Client: The target is the phage gp6-like head-tail connector protein.

Its sequence is: MMYTIEQARNILRVDGSDNDEQITALVSAIPDYLTETTGYKAKDGVFSPVALTAGRFILWQWYYGENSDVDKVQRVIDCLLKALPAERAVNES

The starting antibody Fv is: VH: QVQLVQSGAEVKKPGSSVKVSCKASGGSFSYFQTNWVRQAPGQGLEWMGGIFLVIDKTNYAQKFQGRVTITADKSTSTAYMELSSLRSEDTAVYYCARPPQGVYGSYHDMGVWGQGTTVTVSS VL: QSVLTQPPSASGTPGQRVTISCSGSSSISDDSYFNWYQQLPGTAPKLLIYDNDDRPSGVPDRFSGSKSGTSASLAISGLQSEDEADYYCAASDYSLREAVFGGGIKLTVL

Folding the sequences together gives this model.
């Protein structure tokens, strides 16, 4: 998984395990979402720093939904996703 | 290539409902929002709503809130739009549309369109 | 109330540069982004410009978009007869809530 359940709880600032099923489902979807929207794939299961940063904001946005600062978070996500194809191209040259 | 194929034309009476389908093939379904847009004869485009399956989120344009229901079936890669309490002004071509594969950042970048479904509401 | 206003028509001659405007009402957020769609008669719309100024693959670079505050413009340089179509601006925000279309503008190539 991109994040451990403990890392994901820390990202979301959630205490305890009551929401682990939902959190695990969202974390599990992030790598495929990055691939389908940008073409990014982790090399040998290792995610780049930009991919990890994008994943944190995506997890936050998906978990909190309309209870987040949606416009600001989405703009940050968009900027990070724009960087992923360029980072991948550099790393694979 | 991602393709969207819609159900066939419908003729309906006022007060009834219509349900239009939109089947996706050739690409991911769940990770891109499916949008619904209509166009009355000789008129412009009008966004009705959309569905994003990863978080089961459905959004509706305020004008259609309460009359439109958008659903999806992940196992068949098919989205549905149902419009109830039909009136003659609901006569239009109804499109489904979504972002192109490999384009990031937005749920509303409608780069892939279905062929359209004509719904005629008349007595 | 129309949230996005477009003039109903515009015209130009082959080789000209034309600019098509789209004016947002006060309800348009400064964080909104604009898309442009071309619609030929009897066909589904085609995405020309997304995220204010980006072109999808296959769209010629003679089409360009820009944003100023809550308004947007589409410029078409080197106008061609096949550019005769309806053009729609659209505004979206990043909140996943809504998109809105302008009323459309019919471009005639004389």
């Amino acid at each position: 998984m991109m994040y451990t359940i403990e890392q994901a709880r820390n990202i979301l600032r959630v205490d305890g395990s009551d929401n682990d099923e939902q959190i695990t489902a969202l974390v599990s979807a992030i790598p495929d979402y990055l691939t389908e929207t940008t073409g990014y794939k982790a090399k040998d299961g290792v995610f780049s720093p930009v991919a990890l940063t994008a994943g944190r904001f995506i997890l936050w946005q998906w978990y909190y939904g309309e209870n987040s600062d949606v416009d600001k978070v989405q703009r940050v996500i968009d900027c990070l996703l724009k960087a992923l194809p360029a980072e991948r191209a550099v790393n694979e040259s | 290539q991602v393709q969207l194929v819609q159900s066939g034309a419908e003729v309906k009476k006022p007060g009834s409902s219509v349900k239009v389908s939109c089947k996706a093939s050739g690409g991911s379904f769940s990770y891109f929002q499916t949008n619904w847009v209509r166009q009355a004869p000789g008129q412009g485009l009008e966004w009705m709503g959309g569905i994003f399956l990863v978080i089961d989120k459905t959004n509706y344009a305020q004008k259609f809130q309460g009359r439109v229901t958008i659903t999806a079936d992940k196992s068949t890669s098919t989205a549905y739009m149902e419009l109830s309490s039909l009136r003659s002004e609901d006569t239009a071509v109804y499109y489904c549309a979504r972002p192109p594969q490999g384009v990031y950042g937005s749920y509303h970048d409608m780069g892939v369109w279905g062929q359209g479904t004509t719904v005629t509401v008349s007595s | 109330q129309s949230v996005l206003t477009q003039p109903p028509s515009a015209s130009g001659t082959p080789g000209q540069r034309v600019t098509i405007s789209c004016s947002g009402s006060s309800s348009i957020s400064d964080d909104s982004y604009f898309n442009w769609y071309q619609q030929l008669p009897g066909t589904a719309p085609k995405l020309l410009i997304y995220d204010n100024d980006d072109r999808p693959s296959g769209v010629p670079d003679r089409f360009s978009g820009s944003k100023s505050g809550t308004s947007a413009s589409l410029a078409i340089s080197g106008l061609q007869s096949e550019d005769e179509a309806d053009y729609y601006c659209a505004a979206s925000d990043y909140s996943l809530r809504e998109a809105v279309f302008g009323g459309g503008i019919k471009l005639t190539v004389l």

Consultant: Every structure and effect on binding here is a computed prediction, presumably reasonable but not measured.

Client: I number each chain sequentially, with H: for heavy, L: for light and no prefix for the target. In the first trial, does the H:Q101R variant bind less well than the starting design?

Consultant: No, it is predicted to bind about as well. In CDR-H3, the glutamine's hydrogen bond to E36 becomes a salt bridge from arginine, and L:Y33 gains contact with R75. Either polar partner seems to satisfy E36. The starting design remains the parent sequence, the best so far and the basis for the next substitution.

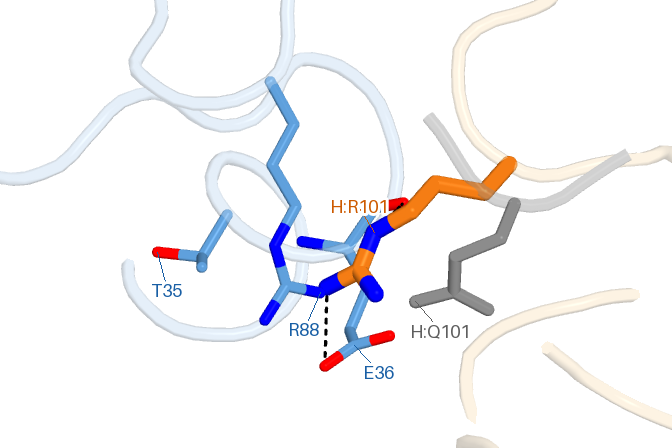
H:Q101R beside T35, E36 and R88, with the old side chain gray, the new one orange and target residues blue. In every panel, a dashed line is a polar contact in that particular model; the text goes by what most predictions agree on, which may be fewer bonds.

Client: Should I expect L:D31G/L:Y94A to leave binding intact, or change it?

Consultant: Expect it to stay about intact. L:D31 only grazes D71 and R75, and glycine still brushes D71. L:Y94 rests against D71 and Q74, while alanine meets V70 and Q74. The salt bridge from H:K57 to E66 also disappears. Neither light-chain side chain looks essential, but the parent sequence stays.

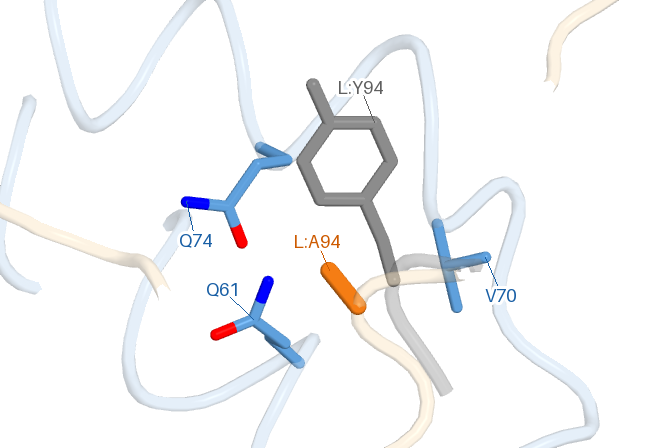
L:Y94A near Q61, V70 and Q74, with the old binder laid onto the new pose.

Client: How does H:I55F change affinity for the target?

Consultant: It lowers predicted affinity sharply. H:I55 in CDR-H2 lies against W62, whereas the phenylalanine variant cannot be placed reliably. Both side chains are hydrophobic, so the trouble is probably shape: a rigid ring may not fit beside the tryptophan.

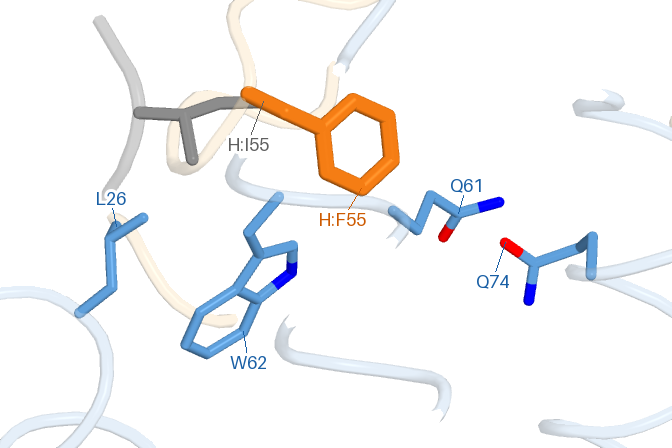
H:I55F with L26, Q61, W62 and Q74.

Client: If L:D54E goes into the binder, is the complex more or less stable?

Consultant: About equally stable, as modelled. Either acid at this CDR-L2 position only skims K82, so the extra length seems to add little. A salt bridge appears between L:D31 and R75, but the substitution is not kept.

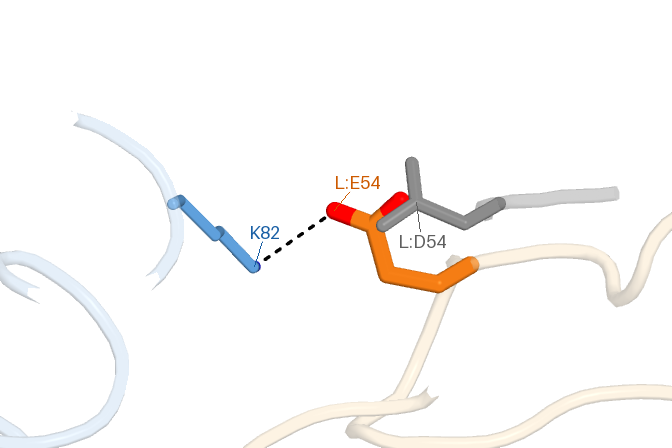
L:D54E beside K82.

Client: Does the L:D93A variant bind less well than the parent sequence?

Consultant: No, it is predicted to bind better. L:D93 in CDR-L3 holds a negative charge close to D71, itself negative. Alanine makes no lasting target contact, so the benefit probably comes from removing repulsion. L:D93A joins the parent sequence.

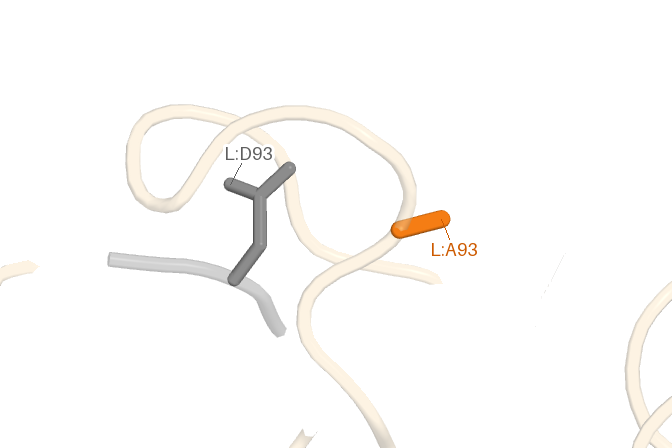
L:D93A, with the old binder laid onto the new pose and no target residue close enough to draw.

Client: Should I expect H:F52V to preserve binding, or change it?

Consultant: Expect a large change for the worse. H:F52 in CDR-H2 touches both Y33 and W62, and with valine no dependable binding arrangement emerges. Valine is probably too short to span those aromatic residues.

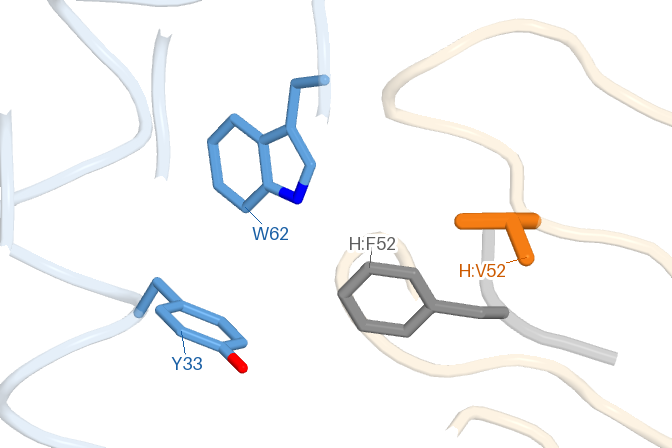
H:F52V with Y33 and W62.

Client: What does H:F52M/H:G102Y do to affinity?

Consultant: It lowers predicted affinity. Methionine keeps the contact with W62 but loses Y33. In CDR-H3, tyrosine lies against E36, T38 and G39, without the backbone hydrogen bond that glycine makes to E36. H:Y31 gains a hydrogen bond to D32, which apparently does not compensate. Either substitution could be responsible.

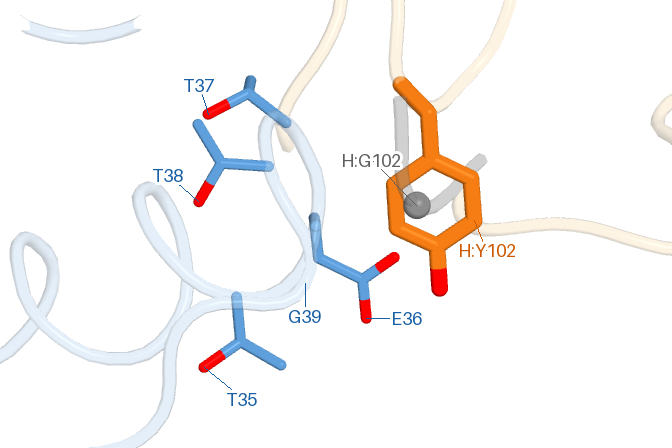
H:G102Y beside the target stretch from T35 to G39.

Client: With H:F32H, would the complex be more or less stable?

Consultant: Less stable, according to the prediction. H:F32 in CDR-H1 covers E36 and T37 on a target helix, while histidine reaches only E36. The smaller, more polar ring probably covers this surface less well.

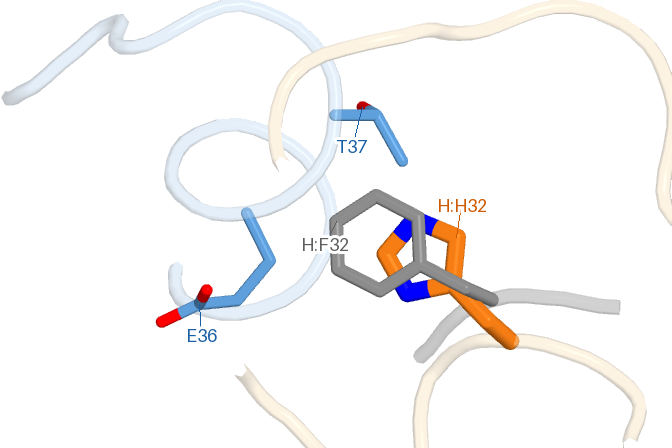
H:F32H with E36 and T37.

Client: Does the H:V54L variant bind less well than the parent sequence?

Consultant: Yes, its predicted binding is weaker. H:V54 in CDR-H2 sits against W62, and leucine keeps that contact while adding A29. Elsewhere, H:S28 gains a hydrogen bond to E36 and L:D51 a salt bridge to R75. These added contacts do not explain the decline.

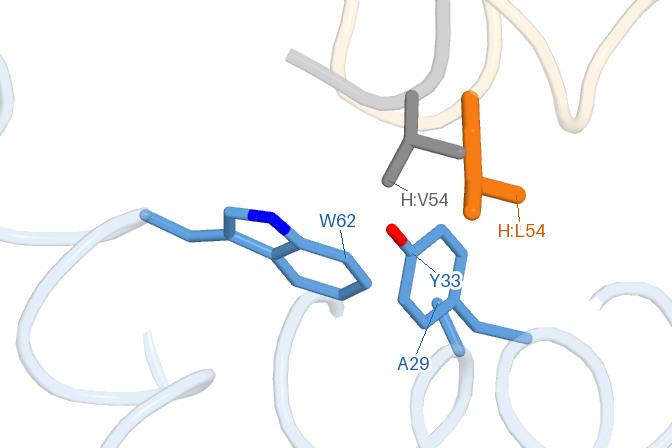
H:V54L with A29, Y33 and W62.

Client: Should I expect H:G102I to leave binding intact, or alter it?

Consultant: Expect it to become far worse. The backbone hydrogen bond between H:G102 and E36 is lost, and isoleucine hardly reaches T37. Tyrosine here also loses that bond, suggesting that glycine permits a close approach or loop shape that bulky residues hinder.

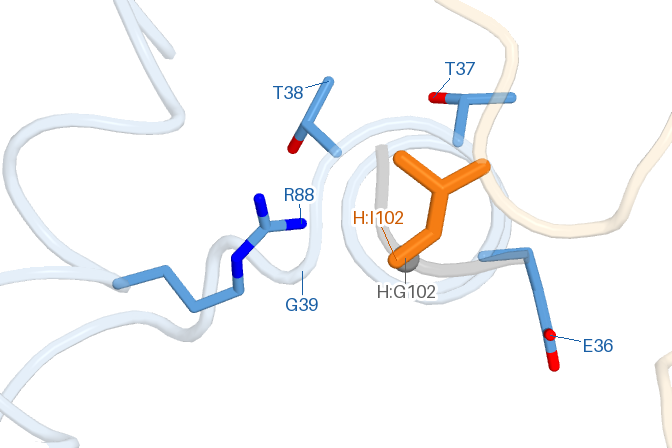
H:G102I with E36, T37, T38, G39 and R88.

Client: How does H:S28K change affinity?

Consultant: It probably lowers it, going by the prediction. Like serine, lysine at this CDR-H1 position touches E36, and it adds a salt bridge to D32. However, H:Y31 loses its packing against Y33 and E36 while gaining a hydrogen bond to D32. That packing may be worth more than the new polar contacts.

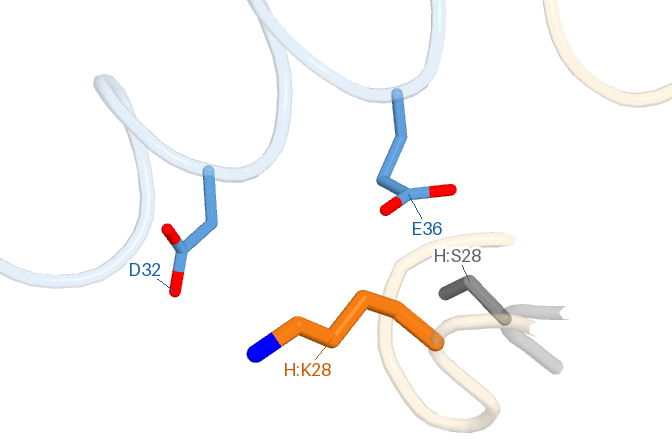
H:S28K with D32 and E36.

Client: If H:Y104Q goes in, is the complex more or less stable?

Consultant: Much less stable, as computed. H:Y104 in CDR-H3 leans on L81 and K82 in a target helix, and the glutamine variant has no trustworthy placement. Glutamine can form hydrogen bonds, but presumably cannot replace the broad face of the ring.

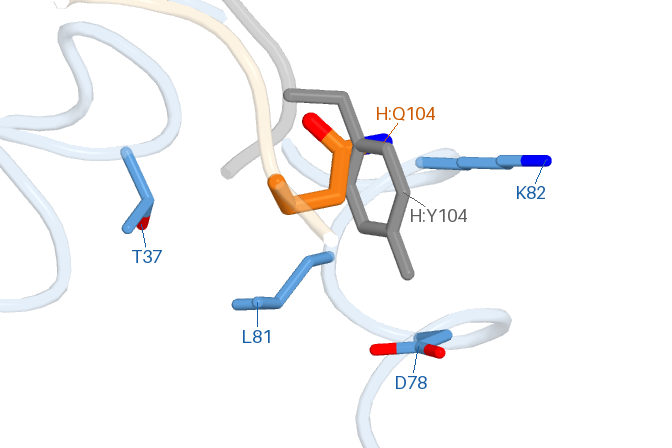
H:Y104Q with T37, D78, L81 and K82.

Client: Does the H:S30K variant bind less well than the parent sequence?

Consultant: No, predicted binding improves. Neither residue at this CDR-H1 position contacts the target consistently, but H:Y31 gains a hydrogen bond to D32, and L:S95 a backbone hydrogen bond to D71. The effect may be indirect, through loop shape or attraction to the acidic D32 and E36. H:S30K is carried forward.

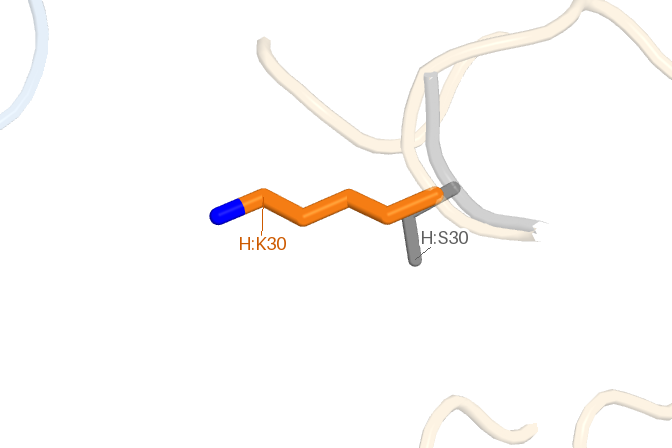
H:S30K, with no target residue close enough to draw.

Client: Should I expect H:S106P/L:D54E to leave binding intact, or change it?

Consultant: Expect a steep decline. H:S106 in CDR-H3 only brushes D78, whereas proline meets Y33. H:V103 gains contact with K82, but H:F52 loses Y33, and the backbone hydrogen bonds from H:G102 to E36 and H:Y104 to T37 disappear. Both L:D54 and its replacement form a salt bridge with K82. Since L:D54E alone is neutral in an earlier parent sequence, loop distortion by proline is the likelier cause.

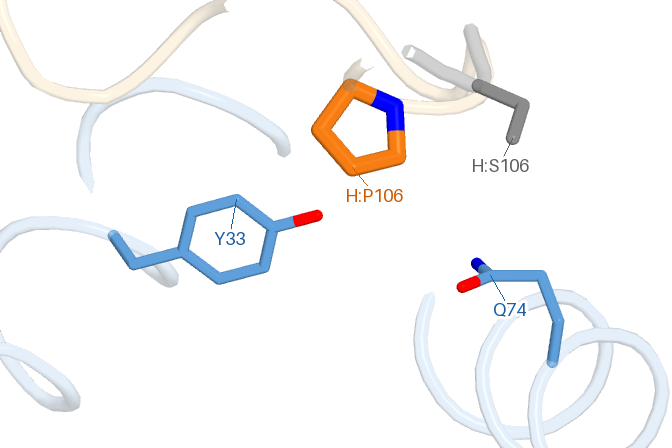
H:S106P near Y33 and Q74, with the old binder laid onto the new pose.

Client: How does H:Y31E affect affinity?

Consultant: Predicted affinity falls a long way. H:Y31 in CDR-H1 hydrogen-bonds to D32 and lies across D32, Y33 and E36. With glutamate, the binder's position becomes uncertain. The substitution removes a ring and brings negative charge toward an acidic patch, and both probably hurt.

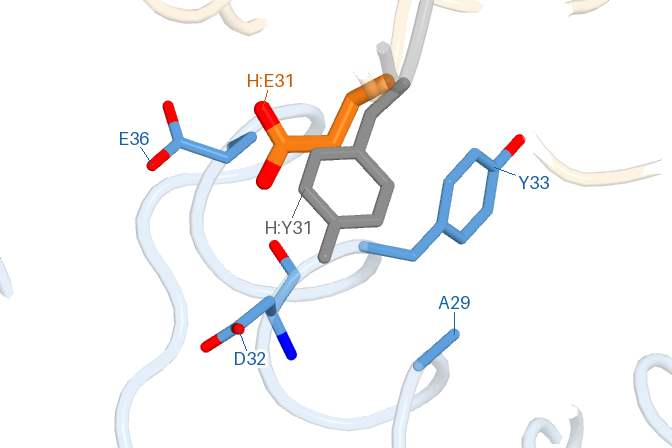
H:Y31E near A29, D32, Y33 and E36, with the variant laid onto the earlier design's pose.

Client: Would H:G105L/L:N52D make the complex more or less stable?

Consultant: More stable, in the prediction. Neither position, in CDR-H3 and CDR-L2 respectively, holds a steady target contact before or after. Instead, the light chain's contacts shift: L:D31 gains a backbone hydrogen bond to R75, L:D51 settles against K82, and L:L96 meets Q61. Meanwhile, L:Y94 leaves Q74 and R75, and L:S95 loses its bond to D71. Neither substitution can be credited alone, and both enter the parent sequence.

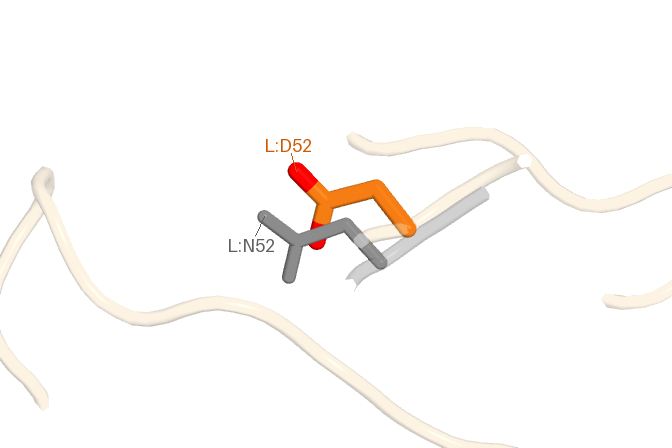
L:N52D, with no target residue near enough to draw.

Client: Does the H:Y104F variant bind less well than the parent sequence?

Consultant: Yes, it is predicted to bind less well. Phenylalanine keeps the backbone hydrogen bond with T37 and the packing against D78 and L81. It loses contact with T38 and the hydrogen bonds to Q74 and D78. The drop is milder than with glutamine, suggesting that the ring does much of the work and the hydroxyl adds to it.

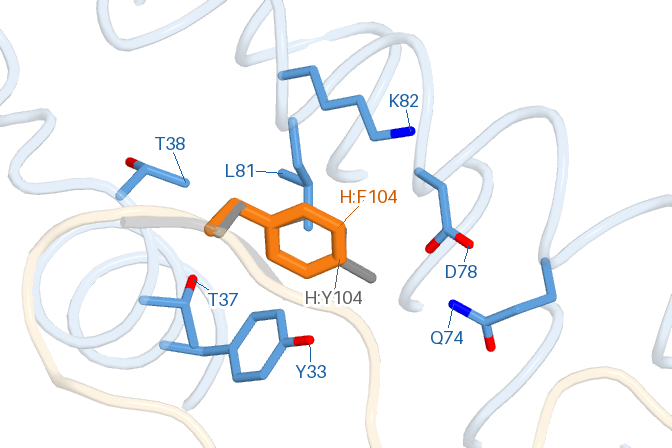
H:Y104F with T37, T38, Q74, D78 and L81 among the surrounding residues.

Client: Which design comes out best overall?

Consultant: The one carrying H:S30K/H:G105L/L:N52D/L:D93A, which is predicted to bind far better than the start, with a confidently modelled interface.

Its sequence is: VH: QVQLVQSGAEVKKPGSSVKVSCKASGGSFKYFQTNWVRQAPGQGLEWMGGIFLVIDKTNYAQKFQGRVTITADKSTSTAYMELSSLRSEDTAVYYCARPPQGVYLSYHDMGVWGQGTTVTVSS VL: QSVLTQPPSASGTPGQRVTISCSGSSSISDDSYFNWYQQLPGTAPKLLIYDDDDRPSGVPDRFSGSKSGTSASLAISGLQSEDEADYYCAASAYSLREAVFGGGIKLTVL

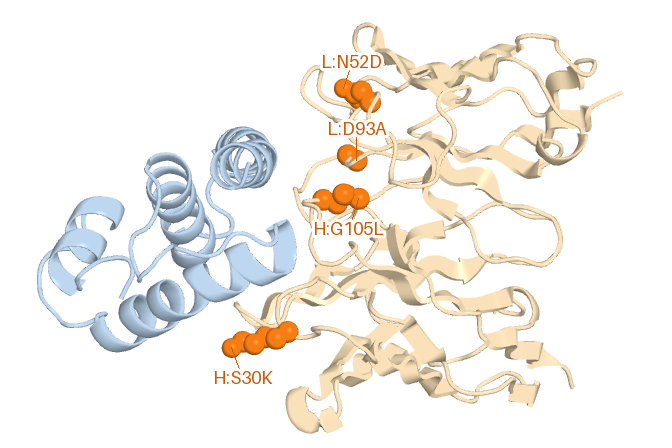
The whole final complex, with the target pale blue, the binder pale orange and side chains that differ from the start as orange spheres.

Client: What does this target want from a binder?

Consultant: The predictions favor aromatic rings at H:Y31 and H:F32 against the helix bearing D32, Y33, E36 and T37. Around W62, they favor hydrophobic side chains of particular shapes: a ring at H:F52 and compact, branched residues at H:V54 and H:I55. In CDR-H3, they favor glycine at H:G102, with the loop's backbone bonded to E36 and T37, and tyrosine at H:Y104 to pack against L81 and hydrogen-bond to Q74 and D78.

Around that core, the best model pairs H:K57 with E66, and L:D51 and L:D54 with K82. The predictions also prefer alanine to an acid near D71, and lysine at H:K30. They disfavor an acid in place of H:Y31, resizing the residues around W62, bulk in place of H:G102, and probably proline in place of H:S106. Extra contacts alone are a poor guide: the predicted gains come with new residues that make no steady target contact, while the core side chains stay as they are.